Target, a DUF59 domain-containing protein from Paraburkholderia: MPDRDDVRRALERVVDPCSIATGIGISLVDMGMVQSIEVNAGIVRVVLKLTSPVCWQGANIIERVENVVGELQGVTSVECVLDAQAQWMPQDMNPAAQQKLRSVRPLEVVR

Starting minibinder, 79 residues: QNRIERARRKFYRFELLMARFMRTGDRRIGRRVDRLEREVRRLARSLGFSERLIDRIFYDPMSYMNWDFYAALNIIENQ

Predicted starting complex, target first:
């Protein structure tokens, strides 16, 4: 039977499509976009938040999550939903992933 | 008062208004987006964002520009 950790590991294979444009692929998990995972006897519910209210990729991300999680042994039903009320912030990211993103996106501030 | 918190809030409002413009195509909302963008640019400049960073942030609203803005504010806040 799948557990929350099995689902989380599967979601680590799902790259945020916007991160590909930066030249590095960052998973939904490392981006801090996975708000919750519920697993009940093969029924999985995943709640996501998007990095921006202007994101065009939401439906594509949902489809990728449902496909990847649905391929796990023992999963009979997957529901992936977006929490439109959640505000994403860089602090939601895995610190190592945030550091990696900073290395390829200079944040030039001057005085 | 706290210019960093004001910038954070104003940029989020800009994002919400842009999303509404993209959903509706309403030209009046588009003009409000343009005005709010100019205000955010001025505030970012006063806080120490480089012109290159400001231009990158507003180049494509469908990219990682919001990460750039908030992360730069975090850097400034921790100086």
């Amino acid at each position: 039977m799948p557990d929350r950790d099995d689902v989380r590991r599967a979601l680590e294979r799902v790259v945020d499509p916007c991160s590909i444009a930066t030249g590095i692929g960052i998973s939904l998990v490392d981006m801090g976009m996975v708000q919750s995972i519920e697993v009940n006897a093969g029924i999985v519910r995943v709640v996501l938040k998007l990095t921006s209210p202007v994101c065009w990729q939401g439906a594509n991300i949902i489809e990728r999550v449902e496909n990847v999680v649905g391929e796990l042994q023992g999963v009979t039903s997957v529901e992936c939903v977006l929490d439109a009320q959640a505000q994403w912030m860089p602090q939601d990211m895995n610190p190592a992933a945030q550091q990696k993103l900073r290395s390829v996106r200079p944040l030039e501030v001057v005085r | 008062q706290n210019r960093i918190e004001r910038a954070r809030r104003k940029f989020y409002r800009f994002e919400l208004l842009m999303a509404r413009f993209m959903r509706t195509g309403d030209r009046r909302i588009g003009r409000r987006v343009d005005r709010l963008e100019r205000e955010v640019r001025r505030l970012a400049r006063s806080l120490g964002f480089s012109e290159r960073l400001i231009d990158r942030i507003f180049y494509d609203p469908m990219s990682y520009m919001n990460w750039d803005f908030y992360a730069a504010l975090n850097i400034i806040e921790n100086q």

The site comprised a target helix carrying C18, S19 and T22, the loop from T51 to W56, and a long C-terminal stretch from Q85 to R111. In the starting design, the binder's first helix lay against target P53, V54 and Q87, and binder G48 and S50 paired backbone to backbone with target V110 and E108. Binder Y64 met the C18 helix, while W67, in the fourth helix, sat among target W88, P90, L101, R102, R105 and L107. All structures and binding effects reported here were computed, not measured. Each variant carried one or more swaps in the binder and was compared with the parent sequence, meaning the best design up to that point.

The A71G variant showed better predicted binding. Alanine and glycine alike only grazed target P90 and L107 from this position in the fourth helix. Elsewhere, binder R56 and Y64 came to rest against target R105 and binder N66 against target T51, while the first helix gave up some contacts. Removing the methyl group may have let the binder settle differently, although the local contacts did not explain the gain. A71G entered the parent sequence.

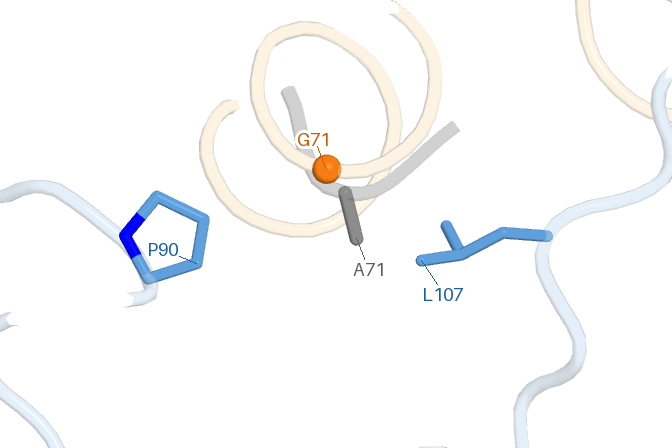
A71G beside target P90 and L107, with the old side chain in gray, the new one in orange and target residues in blue, as in the other close-ups. Here and below, any dashes link polar atoms that lie close in one sampled model; only those that persist from model to model count as bonds in the text.

The combination of M62D, Y64M and W67E greatly weakened predicted binding. The tryptophan had filled a broad pocket and hydrogen-bonded to the backbone of target R105. Glutamate kept little of that contact and brought its negative charge close to target D16. Methionine at 64 retained most of the tyrosine's packing but lost its hydrogen bonds to target D16 and S19, and D62 lay against target A21. An acid in place of a buried aromatic ring was a plausible cause, though the swaps were not separated.

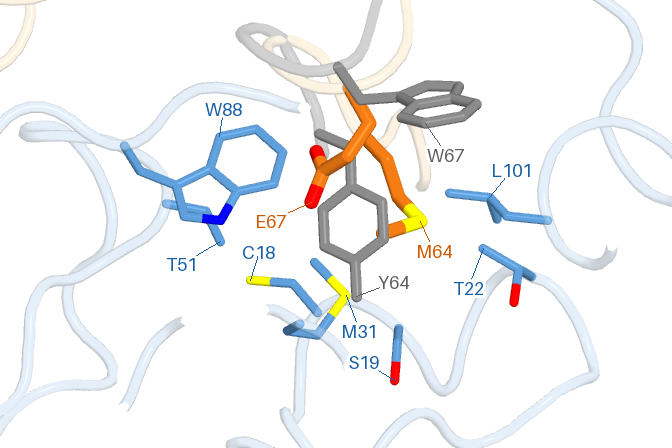
W67E and Y64M with target C18, S19, T22, M31, T51, W88 and L101.

The predicted outcome of M62K with D68W was a large loss, and the binder could no longer be placed reliably on the target. M62 had made only light contact with target C18 and V54, whereas D68 had formed a salt bridge with target R105. The pair removed an acid and added a base near that arginine, which probably made the charges less complementary.

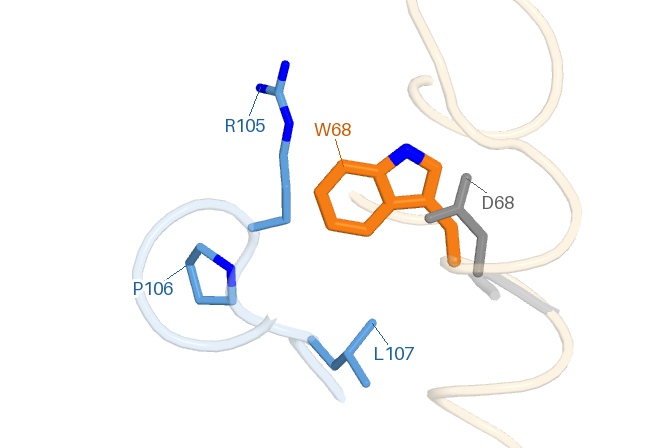
D68W with target R105, P106 and L107.

The variant carrying Y12L and M65F showed essentially unchanged predicted binding. In the first helix, leucine made less contact with target Q87 than tyrosine had. At the start of the fourth helix, phenylalanine rested on target V54, which methionine had only brushed. Either both positions tolerated these hydrophobic replacements or their effects cancelled. The parent sequence was retained.

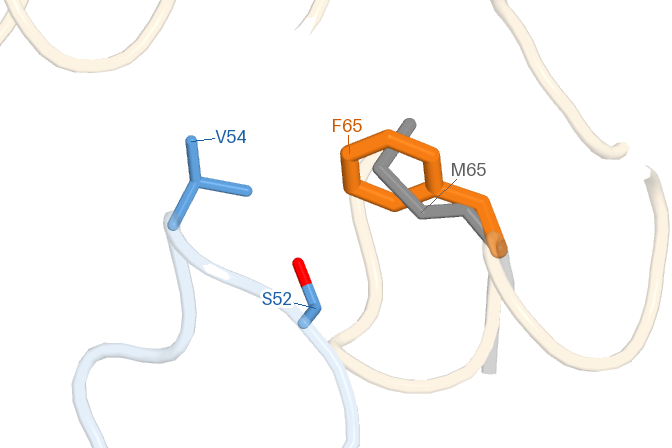
M65F with target S52 and V54.

The third-helix swap R56H sharply weakened predicted binding. Despite their like charges, binder R56 had lain against target R105 and reached the backbone of target P106 with a hydrogen bond. Histidine hydrogen-bonded to R105 but lost both the packing and the link to P106. The length and hydrogen-bonding tip of arginine appeared to be worth more than any repulsion cost.

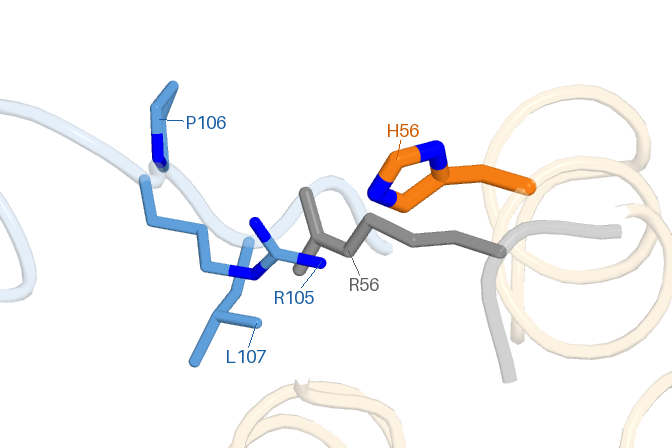
R56H with target R105, P106 and L107.

For L53W, M65R and A72R together, the computed outcome was a severe loss, with no dependable binding mode. The original residues had all sat at the fringe of contact: L53 near target E108, M65 near target S52 and V54, and A72 near target L107 and V109. Bulkier side chains may have crowded these positions, and the added arginines may have suited an arginine-bearing surface poorly, but no single swap could be blamed.

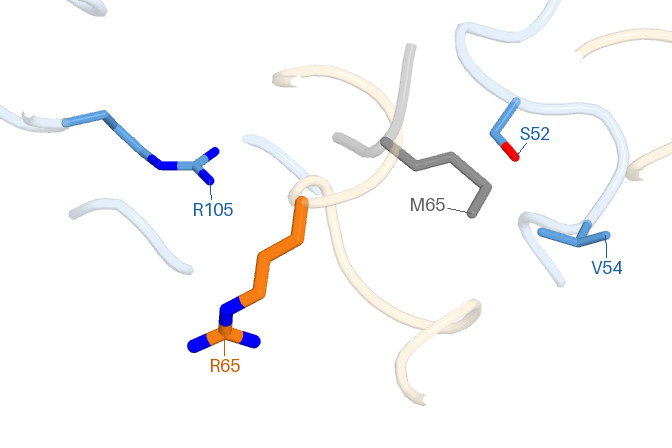
M65R with target S52, V54 and R105.

The R56M variant showed far poorer predicted binding, and its position on the target was uncertain. Methionine offered a long, flexible side chain without the like charge, but could not donate a hydrogen bond to the backbone of target P106. Taken with the histidine result, this suggested that the position needed both reach and a polar tip.

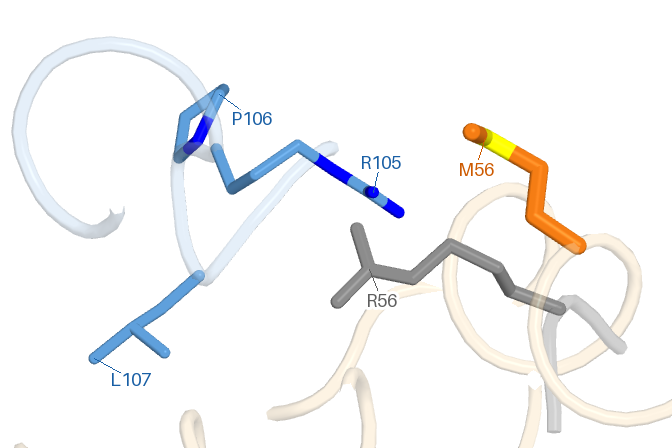
R56M with target R105, P106 and L107.

S63N, Y64G and D68E, in the loop and the fourth helix, greatly weakened modelled binding. Glycine gave up all of the tyrosine's steady contacts, including those with target C18, S19, T22, M31, L101 and R105, and binder W67 lost its hydrogen bond to the R105 backbone. N63 gained contact with target A21, and E68 preserved the salt bridge to target R105. The space vacated by the ring was the likeliest explanation, although Y64G was not tested alone.

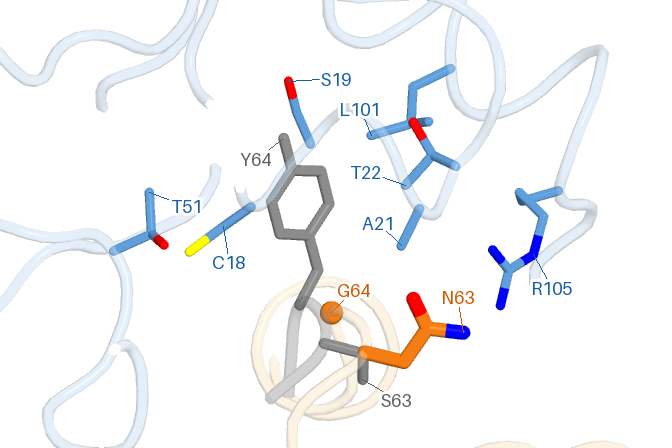
Y64G and S63N with target C18, S19, A21, T22, T51, L101 and R105.

The predicted outcome of Y64W was no appreciable change. Tryptophan covered the same target residues as tyrosine but made neither the hydrogen bond to target D16 nor that to the S19 backbone. This suggested that filling the space with a large aromatic ring mattered more than the hydroxyl group. The parent sequence kept its tyrosine.

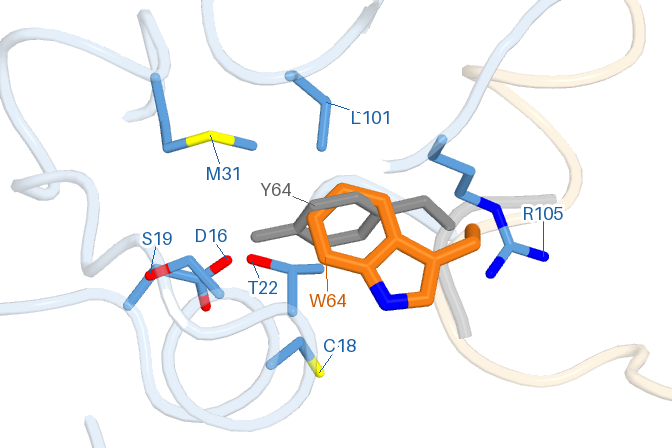
Y64W with target D16, C18, S19, T22, M31, L101 and R105.

The variant with R52F, Y64K and W67V showed much poorer predicted binding and yielded no trustworthy complex. Phenylalanine could not maintain the salt bridge between binder R52 and target E108. Lysine replaced a ring with a positive charge near target R105, and valine was presumably too small for the tryptophan's pocket. Any of these could have contributed.

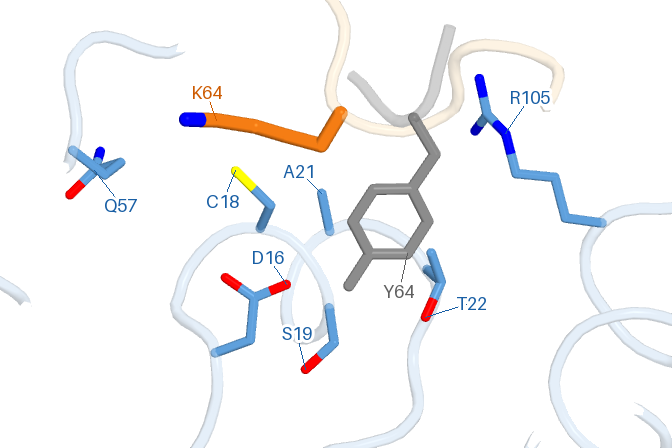
Y64K, with the variant laid onto the parent sequence's pose, beside target D16, C18, S19, A21, T22, Q57 and R105.

Y59E in the third helix, together with S63G in the following loop, strengthened predicted binding. Neither original residue had held a steady contact, and E59 made none either. The backbone of G63, however, hydrogen-bonded to target T51. The backbones of binder D60 and P61 also bonded to target R105, and binder N66 to the backbone of target W88. Glycine's conformational freedom may have let the loop fit more closely, though an effect of the added negative charge could not be excluded. Both swaps were carried forward.

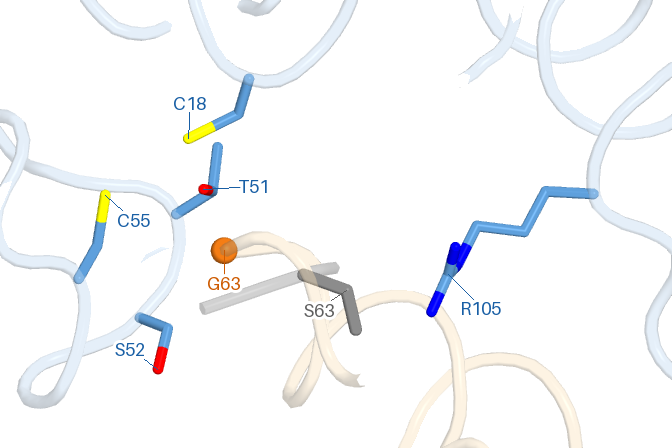
S63G with target C18, T51, S52, C55 and R105.

The outcome of L53D, Y64F and W67L was a large predicted loss, leaving the binding mode unresolved. Aspartate introduced an acid near target E108, where leucine had made only slight contact. Phenylalanine kept a ring at 64 without the hydroxyl, and leucine at 67 offered far less surface than tryptophan and no side-chain hydrogen-bond donor. Given the tolerance of Y64W, the swaps at 53 and 67 seemed the stronger suspects.

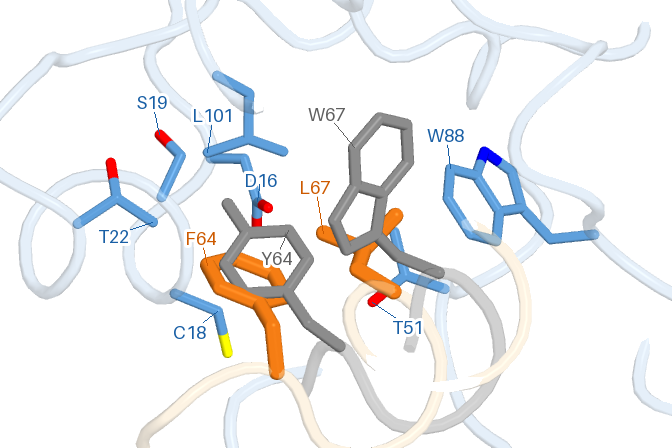
W67L and Y64F with target D16, C18, S19, T22, T51, W88 and L101.

The F49K, S50R and Y64Q variant showed far poorer computed binding, and no reliable placement emerged. F49 had just reached target E108, while S50 had hydrogen-bonded to both its backbone and its side chain. Glutamine at 64 could form hydrogen bonds but lacked the ring that had lain between target C18, T22 and L101. That change, or a lysine disturbing the loop at 49, could have been responsible, and the share of S50R was unresolved.

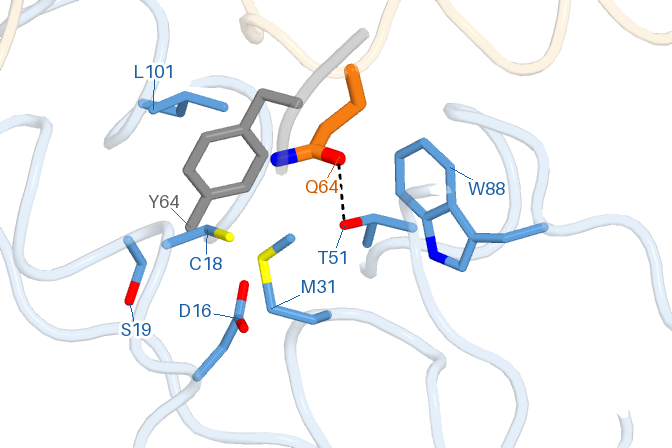
Y64Q with target D16, C18, S19, M31, T51, W88 and L101.

Y12F, R56Q and I76H, spread over three helices, strongly weakened predicted binding. F12 kept contact with target Q87 and added A86. Q56 only skimmed target R105 and lost the bond to P106, and the contact at 76 shifted from target V109 to V110. The backbone pairing of binder G48 and S50 with target V110 and E108 also disappeared. The binder thus seemed to lose its hold on the target's tail, consistent with the earlier swaps at 56, although I76H may have contributed.

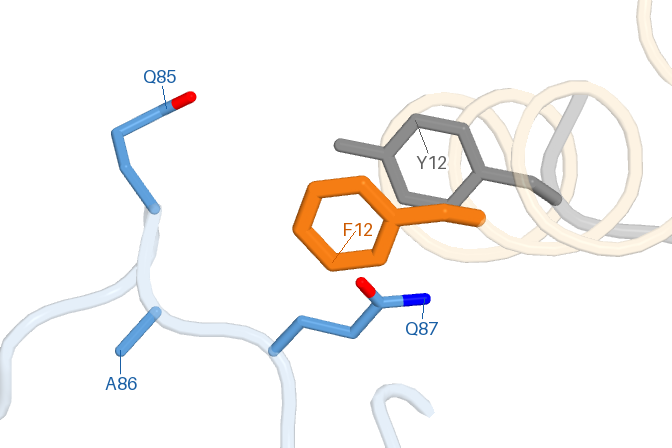
Y12F with target Q85, A86 and Q87.

For the fourth-helix pair W67F and Y70E, the predicted outcome was a major loss, and the complex could not be modelled with confidence. Phenylalanine was smaller than tryptophan and lacked the ring NH available to the backbone of target R105. Glutamate removed a ring that had covered target M89 and P90 and hydrogen-bonded to Q87. Both swaps reduced aromatic surface, and their effects could not be told apart.

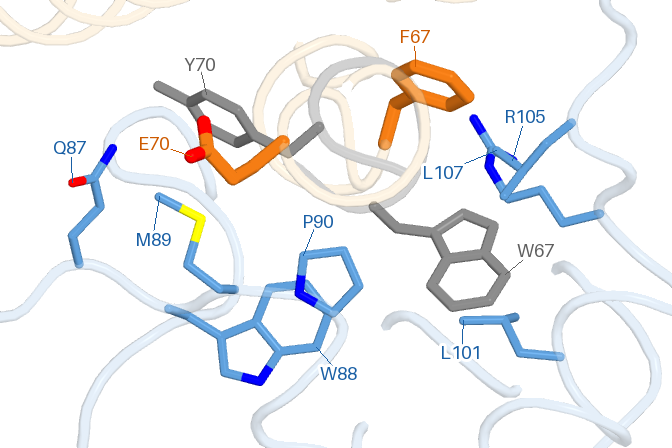
W67F and Y70E, with the variant laid onto the parent sequence's pose, beside target Q87, W88, M89, P90, L101, R105 and L107.

The M62D variant showed about the same predicted binding. Methionine had rested against target A21, whereas aspartate formed a salt bridge with target R105 and bonded through its backbone to target S52. The backbone bonds from binder D60 and P61 to R105 were lost, so the loop apparently traded one way of holding the arginine for another. The parent sequence was left as it stood.

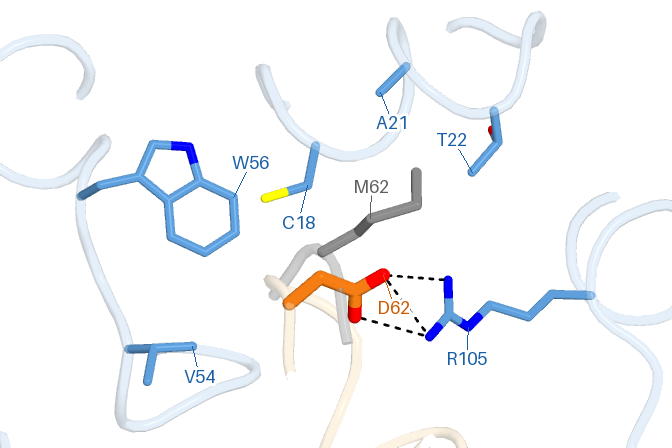
M62D with target C18, A21, T22, V54, W56 and R105.

K10L in the first helix, combined with the loop swaps S50R and M62D, strengthened predicted binding. R50 gave up the serine's side-chain hydrogen bonds but kept the backbone pairing with target E108, and it extended along target V109 and V110. D62 again bridged to target R105, binder Y12 and L16 engaged target Q85, and binder Y64 lost its bond to target D16. Position 10 had no steady contact before or after. Since M62D alone had been neutral, the gain probably required the broader contact of R50, an indirect effect of L10, or a combination. All three swaps joined the parent sequence.

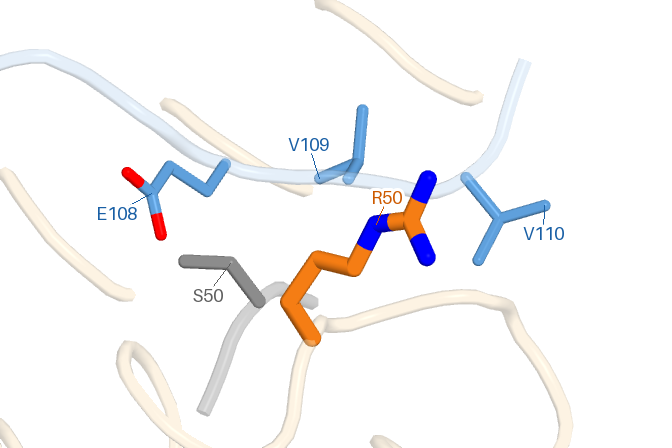
S50R with target E108, V109 and V110.

The predicted outcome of M22W in the first helix was little or no change. Tryptophan lay against target V54 as methionine had, and binder N66 lost a hydrogen bond to the backbone of target T51. The larger ring found no additional partner, and the swap was not adopted.

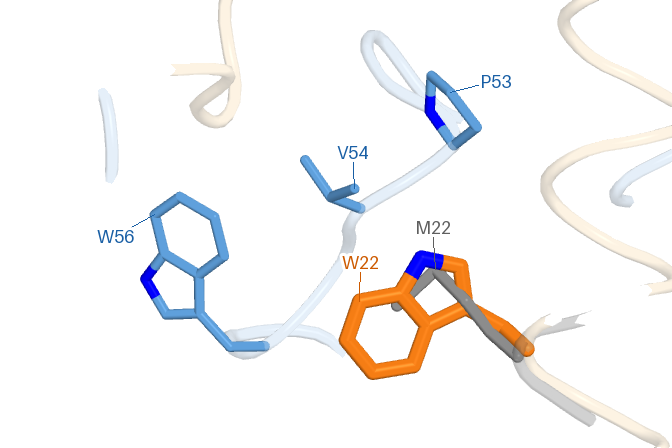
M22W with target P53, V54 and W56.

The best design overall carried K10L, S50R, Y59E, M62D, S63G and A71G. It was predicted to bind far better than the starting design, and its interface was modelled with confidence.

Final sequence: QNRIERARRLFYRFELLMARFMRTGDRRIGRRVDRLEREVRRLARSLGFRERLIDRIFEDPDGYMNWDFYGALNIIENQ

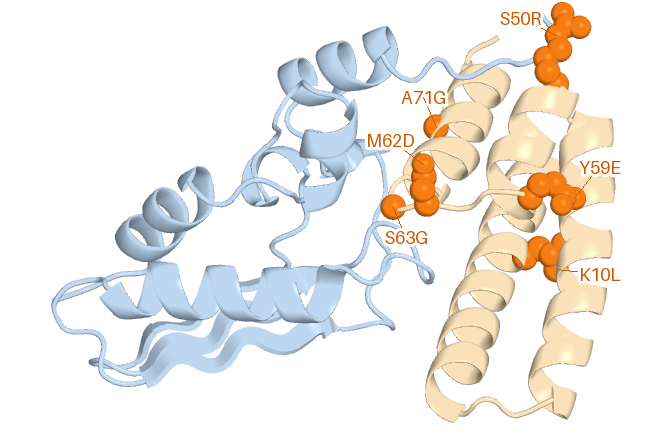
The whole final complex, with the target in pale blue, the binder in pale orange and the side chains that differ from the start as orange spheres.

For this target, the predictions favored a pair of large aromatic anchors: tryptophan at binder position 67, in the pocket running from target W88 to L107, and tyrosine or tryptophan at 64, against target C18, T22 and L101. Every variant that replaced W67 or put a non-aromatic residue at 64 fared much worse, though each carried other swaps too. Around target R105, they favored arginine at 56, reaching the P106 backbone, and an acid at 68, with aspartate also accommodated at 62. The best design held the target's tail through backbone pairing at 48 and 50, a long arginine side chain at 50 and a salt bridge from R52 to target E108, and it covered target M89 and P90 with Y70. Glycine was favored at 71 and, alongside E59, at 63, whereas larger rings at 22 and 65 brought no evident benefit. The computed results argued against replacing R56, shrinking or charging the aromatic anchors and, less certainly, adding bulk or new positive charge at 62, 68 and 72.